# Substitutions in a minibinder against PhnG

The target was PhnG, a subunit of alpha-D-ribose 1-methylphosphonate 5-triphosphate synthase from Acidithiobacillus.

Target sequence: MPNSTTPIPHSVAQRPDWMRELAVASLEDIQMISATVKSWPNYQILAGPELGSIMIYGRIAGNGSPFPVGECSITRCMVEDAQGHTGYSWILGQETERALWAARWDALLQDSAHFQDLWHRTIQPLQQKRLRNEQAVADKMQRTQVQFFSMENMRA

Starting binder sequence: MIELIIDDGRVRYYKDGRLLGVVPLAEVRNIQDALALLTARFPDADFDEKPTPEERAVDEADEQ

Predicted starting complex, target first:
């Protein structure tokens, strides 16, 4: 199968990146990008979407026994699509619908023939939206600091 | 039982007491990032097989 003539991130190297974006994207955003795919492969669910929990432990300096920090709800899903790719998702929360979509996307993005187009049309916009939201929060915090200092100066 | 142990600058993923994956803490911003990175790097570790009926029966006999 021929590779794309446009050398951009190899799909295997980018899998952590798209899994991060799919795991945090809202259901509305996932549904929106999913609607842009002209022909979805058929798929079977191999596991889940299954609700569960994880225990998180930490260790204090000095290497003592680990102690529990918290317990989180999770949702996990595994699918196999008609192209033979296995897609996985592991999402915090009770997120069955998002987990199924994320697993299907994980399988779809492994199609190297379509990866570049899918990445640029869908995952990259999701990433840019997340980064803009994070920047807006950071700017709000910085603006608050500036306003605080500005009020102090005005009171002189 | 699924456990994450955060120590030594790492996030260690255990299932039923077996270490199945490790990612550097510096590469993740939060728990969700850790799950995504663990899943991407250790996919076989997490979803591979249910025990066969015979294997399940043996395991249940060992449990209380």
């Amino acid at each position: 199968m021929p590779n794309s003539t446009t050398p951009i991130p190899h799909s295997v190297a980018q899998r952590p990146d798209w899994m991060r974006e799919l795991a945090v994207a809202s259901l509305e955003d996932i549904q929106m990008i999913s609607a842009t795919v002209k022909s979805w492969p058929n798929y079977q669910i191999l596991a889940g979407p299954e609700l569960g929990s994880i225990m998180i432990y930490g260790r204090i300096a000095g290497n003592g026994s680990p102690f529990p920090v918290g317990e989180c709800s999770i949702t996990r899903c595994m699918v196999e699509d008609a192209q033979g790719h296995t897609g996985y998702s592991w999402i915090l929360g009770q997120e069955t619908e998002r987990a199924l979509w994320a697993a299907r996307w994980d399988a779809l993005l492994q199609d190297s023939a379509h990866f570049q187009d899918l990445w640029h049309r869908t995952i990259q916009p999701l990433q840019q939206k997340r980064l803009r939201n994070e920047q807006a929060v950071a700017d709000k915090m910085q603006r608050t600091q500036v306003q605080f200092f500005s009020m102090e100066n005005m009171r002189a | 039982m699924i456990e994450l142990i955060i120590d030594d600058g790492r996030v260690r993923y255990y299932k039923d007491g077996r270490l199945l994956g490790v990612v550097p803490l510096a590469e993740v911003r939060n728990i969700q990032d850790a799950l995504a990175l663990l899943t991407a790097r250790f996919p076989d570790a997490d979803f591979d097989e249910k025990p066969t009926p015979e294997e399940r029966a043996v395991d249940e006999a060992d449990e209380q």

All structures and effects on binding described here came from a predictive model, not from laboratory experiments.

## Round 1: Lysine in place of Glu27, aspartate in place of Phe47

In the starting binder, loop residue Glu27 made a backbone hydrogen bond to the target's Arg20, while Phe47, in the second helix, rested against target residues Arg76, Met78 and Tyr88. Substituting both caused a large predicted loss, and the starting design remained the current lead.

The variant could not be placed reliably on the target. Exchanging a well-packed aromatic ring for a small charged group was plausibly costly, but neither substitution was tested alone.

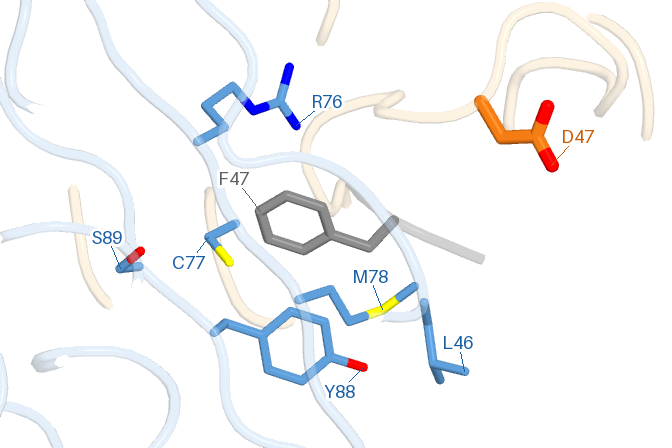
Aspartate (orange) in place of Phe47 (gray), with the variant laid onto the earlier pose and target residues including Arg76, Met78 and Tyr88 in blue. In every panel, a dashed line is a polar contact in that particular model; some don't hold up in repeat predictions, and the text doesn't count them.

## Round 2: Valine in place of Ala36

Ala36, in the binder's first helix, touched the target's Met19 and Arg20. Predicted binding was stronger with valine, and this variant became the current lead.

Valine kept those contacts and also reached the target's Pro16, although the binder's Ala40 lost touch with target Arg15. The extra methyl groups probably filled space that alanine had left open against the target's helix.

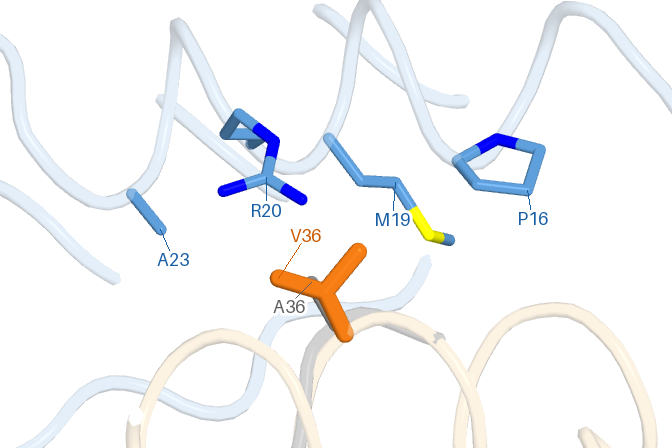
Valine in place of Ala36, beside target residues Pro16, Met19, Arg20 and Ala23.

## Round 3: Valine in place of Gln32, glutamate in place of Pro43

The binder's Gln32, in the first helix, lay against target Ala23 and Leu92 and hydrogen-bonded to the target backbone at Trp90 and Leu92. Pro43, in its second helix, touched target Tyr88. Together the substitutions were expected to hurt greatly, and they were dropped.

Val32 retained only the contact with target Leu92, Glu43 found no lasting partner, and the binder shifted. New contacts formed elsewhere, but its Tyr13 left target Trp90, and its Ile31 and Leu35 left target Leu92. Valine's side chain cannot form hydrogen bonds, which may have mattered, as may the loss of the proline.

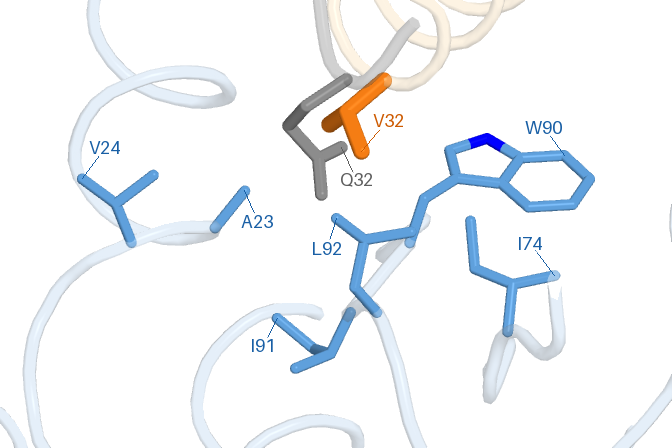
Valine in place of Gln32, with target residues including Ala23, Trp90 and Leu92.

## Round 4: Glutamine in place of Ile2

In the binder's first strand, Ile2 contacted the target's Ile54 and Trp90 and paired backbone to backbone with its Met55. Glutamine brought a predicted gain and was carried forward.

Gln2 gave up target Trp90 but kept the other contacts. Meanwhile, the binder's Leu4 reached target Ile56 and its Tyr13 reached target Ile54, so the benefit may have come from neighbours settling more closely.

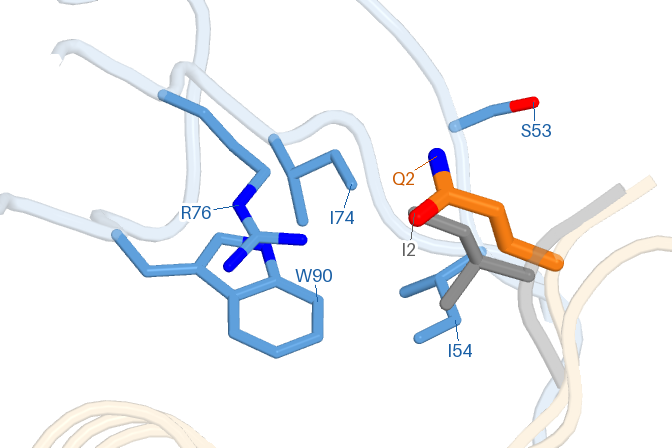
Glutamine in place of Ile2, near target residues Ser53, Ile54, Arg76 and Trp90.

## Round 5: Alanine in place of Asp7

Asp7, further along the same binder strand, leaned on the target's Arg59 and formed a salt bridge with it. Alanine left predicted binding about the same, so the current lead stood.

The pose shifted, and Ala7 still touched that arginine without the charge pairing. Salt bridges often contribute little overall, because both partners must shed water to form them.

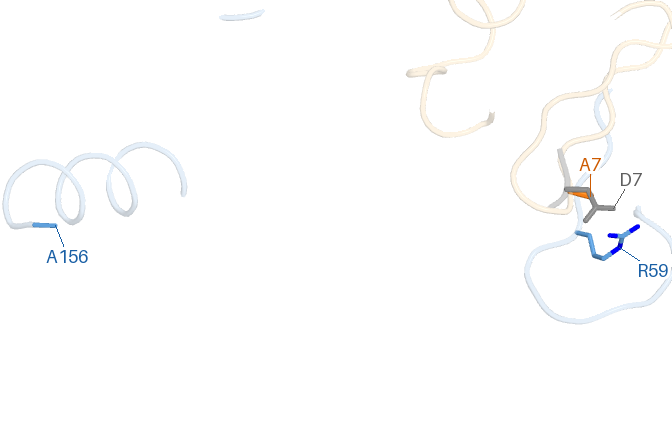
Alanine in place of Asp7, with target residues Arg59 and Ala156.

## Round 6: Leucine in place of Arg29

The binder's loop residue Arg29 sat near another positive charge, the target's Arg130. Leucine was expected neither to help nor to hurt, and was not kept.

The binder moved, and Leu29 only grazed target Arg20. Any repulsion relieved by removing the charge was apparently minor.

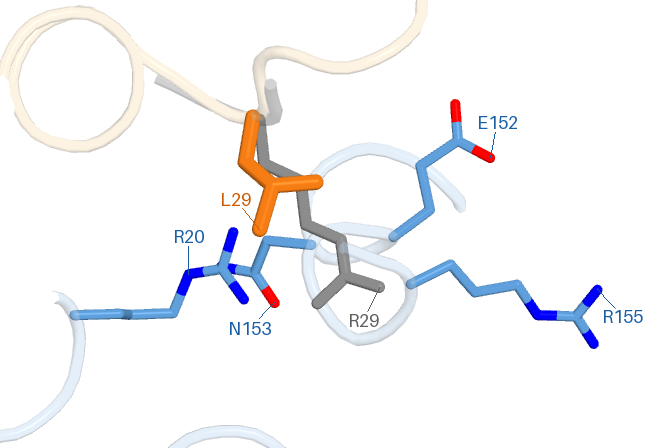
Leucine in place of Arg29, with target residues Arg20, Glu152, Asn153 and Arg155.

## Round 7: Tyrosine in place of Leu19, glutamate in place of Ala61

Leu19, in the binder's third strand, had no stable contact with the target, and Ala61, in its third helix, merely brushed target Tyr43. The pair made no appreciable difference to predicted binding and was set aside.

Neither new side chain engaged the target, which probably explained the result, although the binder's Met1 picked up a contact with target Met55.

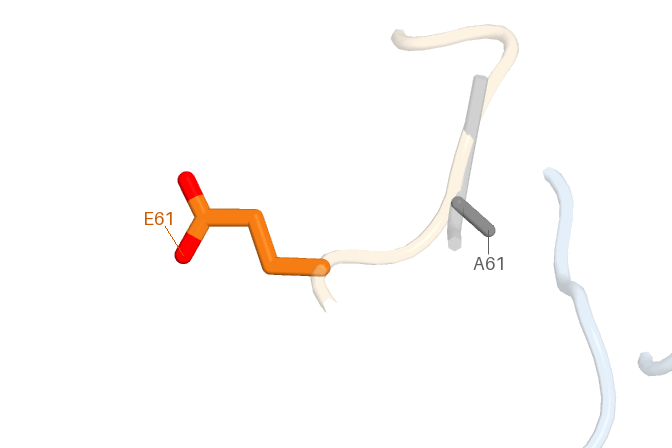
Glutamate in place of Ala61, with the old binder laid onto the new pose and no target residue near enough to draw.

## Round 8: Aspartate in place of Arg29

This substitution reversed the charge of the binder's Arg29, near target Arg130. There was neither a predicted gain nor a loss, and arginine stayed.

Asp29 formed no persistent contact. With positive, neutral and negative side chains all faring alike, charge at this position seemed unimportant.

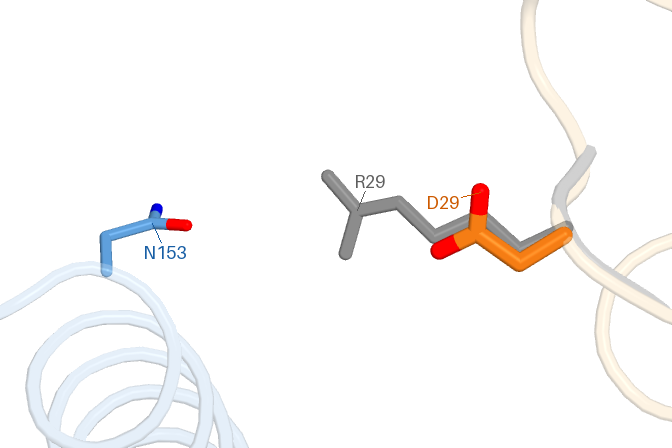
Aspartate in place of Arg29, with the target's Asn153.

## Round 9: Alanine in place of Asp7, isoleucine in place of Asp46

Each of these binder aspartates touched a target arginine and formed a salt bridge with it: Asp7 with Arg59, and Asp46, in the second helix, with Arg76. The combination was expected to help, and it became the current lead.

Ile46 settled against target Trp90, while Ala7 stayed on target Arg59. The binder's Asp8 took over the salt bridge to that arginine, and its Gln2 gained hydrogen bonds to target Arg76 and the backbone of target Ser53. Its Phe47 lost a contact with target Ala47. Because Ala7 alone had been neutral in the same background, isoleucine was the likelier source of the gain, perhaps by covering the tryptophan ring with a nonpolar surface. A joint effect remained possible.

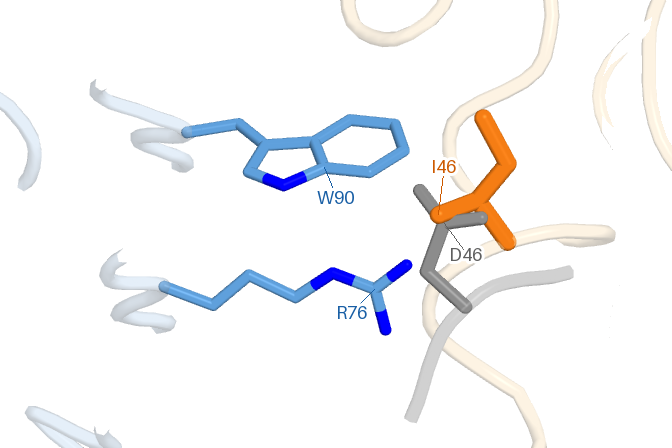
Isoleucine in place of Asp46, beside target residues Arg76 and Trp90.

## Round 10: Asparagine in place of Asp48

Asp48, in the binder's second helix, had no regular partner on the target. With asparagine, predicted binding was essentially unchanged, and the current lead was retained.

Asn48 found no partner either, so removing the charge presumably had little to act on.

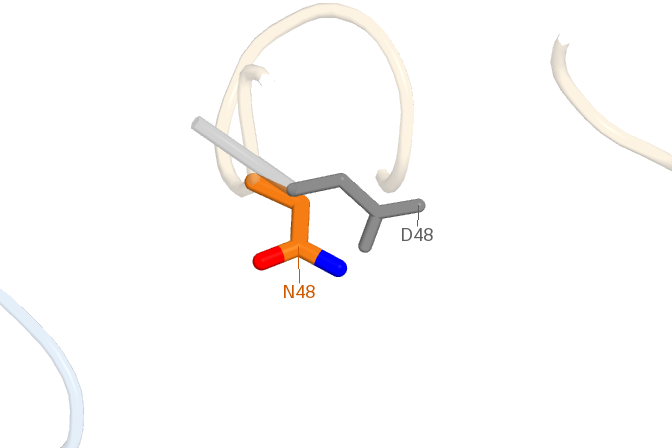
Asparagine in place of Asp48, with no target residue close enough to show.

## Round 11: Isoleucine in place of Asp59

Asp59, in the binder's third helix, made no sustained contact with the target. Isoleucine gave a predicted gain and joined the current lead.

Ile59 did not engage the target either, and the binder's Gln2 lost its hydrogen bonds to target Ser53 and Arg76. The contacts did not explain this improvement.

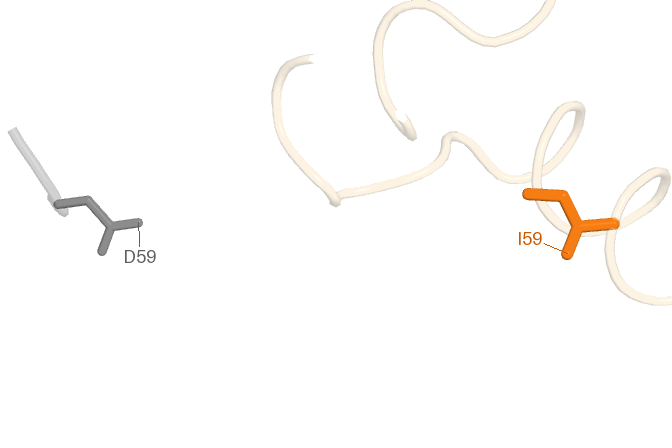
Isoleucine in place of Asp59, with the old binder laid onto the new pose and no target residue within drawing range.

## Round 12: Histidine in place of Leu35, proline in place of Leu38

Both leucines belonged to the binder's first helix, where Leu35 pressed against target Trp90 and Leu92, and Leu38 just reached the same tryptophan. Predicted binding was far weaker after the substitutions, and both were discarded.

His35 touched target Ile56, Trp90 and Leu92, whereas Pro38 held no contact. Packing changed along the helix, with the binder's Ile31 losing target Leu92 and its Gln32 moving from target Ala23 to Val24. A polar ring in a hydrophobic patch can be costly, and proline within a helix disrupts backbone hydrogen bonding. Either or both could have been responsible.

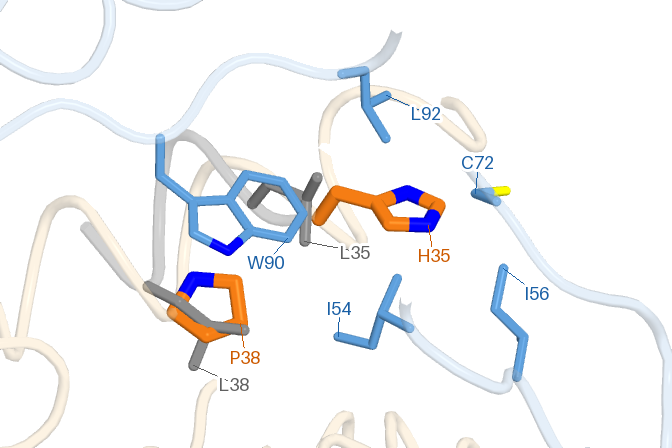
Histidine and proline in place of Leu35 and Leu38, with the old binder laid onto the new pose, near target residues Ile56, Trp90 and Leu92.

## Round 13: Tyrosine in place of Leu4

Leu4, in the binder's first strand, touched target Ile54 and made backbone hydrogen bonds with target Met55 and Tyr57. Tyrosine was expected to hurt, so leucine stayed.

Tyr4 kept these interactions and added target Ile56, but the binder's Leu37 lost target Pro16, and its Lys15 was no longer near target Arg76. The larger ring may have disturbed the fit elsewhere, offsetting its extra contact.

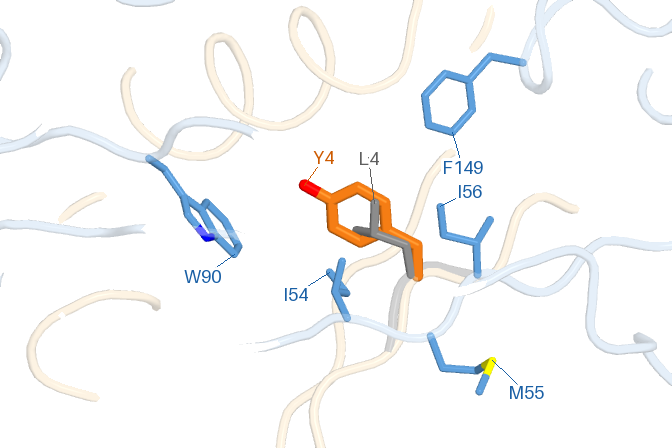
Tyrosine in place of Leu4, with target residues including Ile54, Met55 and Ile56.

## Round 14: Alanine in place of Ile6, methionine in place of Gln32

The binder's Ile6, in the first strand, paired through its backbone with target Tyr57 and Arg59. Its Gln32 still touched target Ala23 and Leu92 and bonded to the target backbone at Trp90 and Leu92. The result was a predicted loss, and neither substitution was kept.

Ala6 preserved the strand pairing. Met32 lay against target Arg20, Ala23 and Val24, without glutamine's hydrogen bonds. Both variants lacking Gln32 thus fared worse, suggesting that those bonds mattered, although each carried a second substitution.

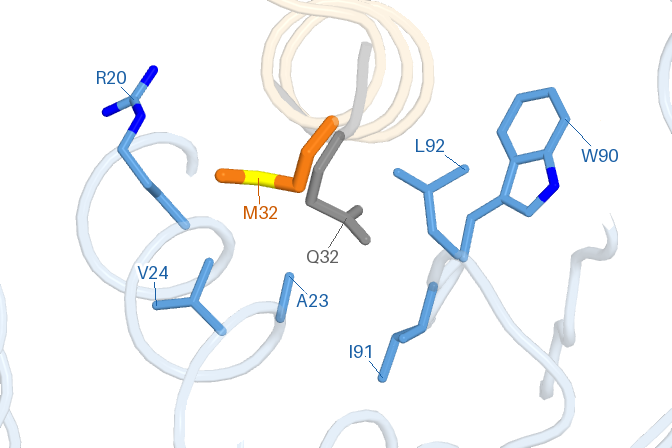
Methionine in place of Gln32, among target residues Arg20, Ala23, Val24, Trp90 and Leu92.

## Round 15: Leucine in place of Ile6

Here the binder's Ile6, with its backbone bonds to target Tyr57 and Arg59, was changed alone. Predicted binding held level, leaving the current lead in place.

Leu6 made the same bonds, and the binder's Gln2 regained a hydrogen bond to target Arg76. An interaction made through the backbone probably had little preference between these isomers.

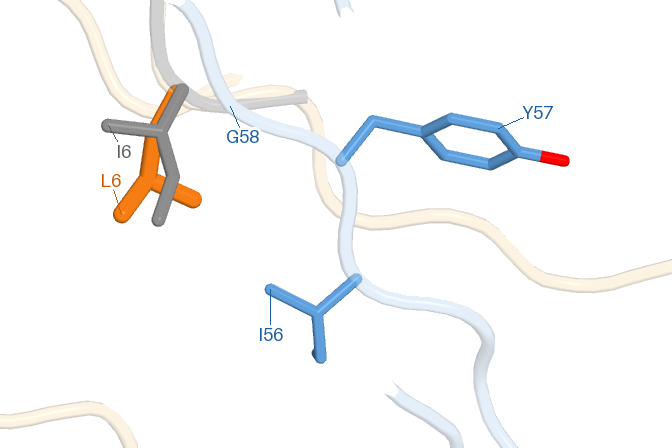
Leucine in place of Ile6, alongside target residues Ile56, Tyr57 and Gly58.

## Round 16: Asparagine in place of Gln2

The binder's Gln2 touched target Ile54 and paired with the backbone of target Met55. Shortening it to asparagine had no clear effect on predicted binding, and glutamine was retained.

Asn2 kept those contacts and added a hydrogen bond to the backbone of target Ser53. That bond may simply have replaced one with water.

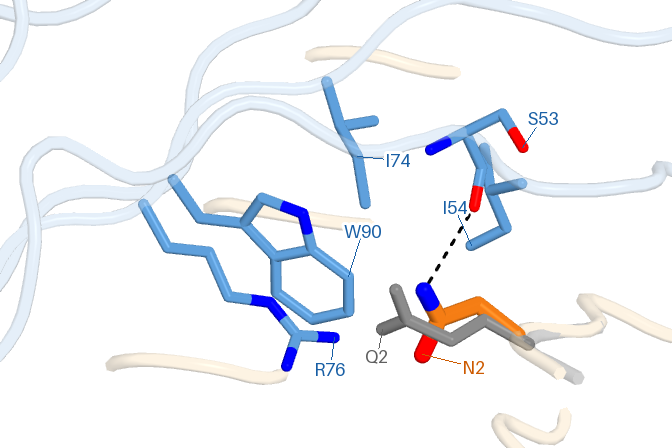
Asparagine in place of Gln2, near target residues Ser53, Ile54, Arg76 and Trp90.

## Round 17: Valine in place of Ile6

This substitution trimmed one carbon from the binder's Ile6, whose backbone bonded to target Tyr57 and Arg59. The prediction was about the same, and the current lead did not change.

Val6 maintained the pairing, again suggesting that similar aliphatic side chains were interchangeable here.

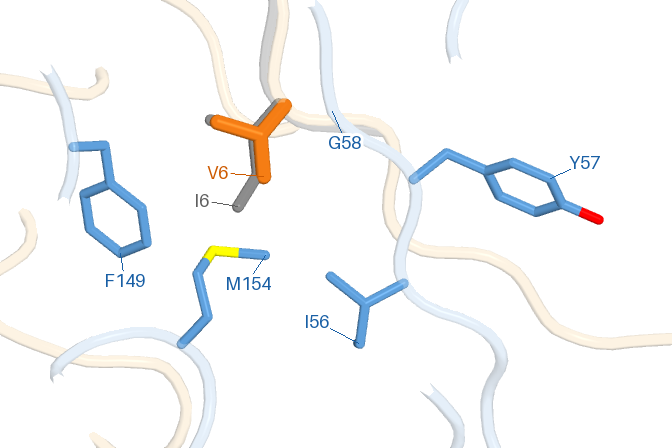
Valine in place of Ile6, with target residues including Ile56, Tyr57 and Gly58.

## The final design

The best design overall was the lead from round 11: MQELIIADGRVRYYKDGRLLGVVPLAEVRNIQDALVLLTARFPDAIFDEKPTPEERAVIEADEQ

It carried glutamine in place of Ile2, alanine in place of Asp7, valine in place of Ala36, and isoleucine in place of both Asp46 and Asp59. Its predicted binding was far stronger than that of the starting design, and its interface was modelled with confidence.

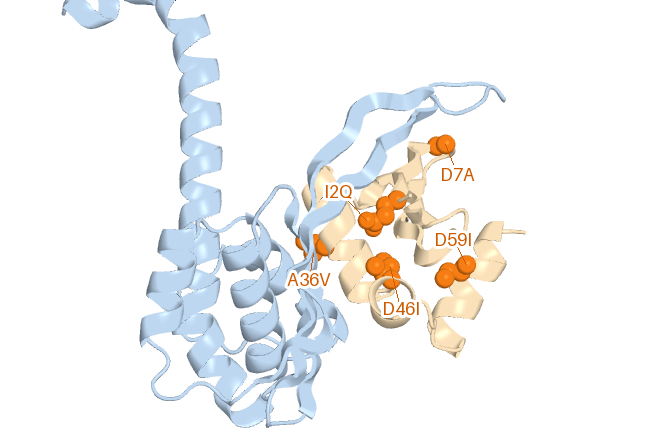
The final complex, with the target pale blue, the binder pale orange and the side chains that differ from the start as orange spheres.

## What PhnG wants from a binder

The predictions favored a binder strand whose positions 2, 4 and 6 paired with the target backbone at Met55, Tyr57 and Arg59. Along that strand they preferred an amide side chain at 2 and leucine over tyrosine at 4, and accepted isoleucine, leucine or valine at 6. Position 7 needed no charge.

They also favored nonpolar cover for the target's sheet around Met78, Tyr88, Trp90 and Leu92, supplied by the binder's Ile31, Leu35, Pro43, Ile46 and Phe47, with its Gln32 bonding to the target backbone. Against the target helix bearing Pro16, Met19 and Arg20, valine suited binder position 36 better than alanine. Isoleucine at binder position 59 was favored for no visible reason, while the substitutions at 19, 29, 48 and 61 mattered little.

The changes to avoid, judging from predictions for paired substitutions only, were removing the binder's Gln32, putting polar or charged side chains at its packed positions 35, 43 and 47, and introducing proline into its first helix.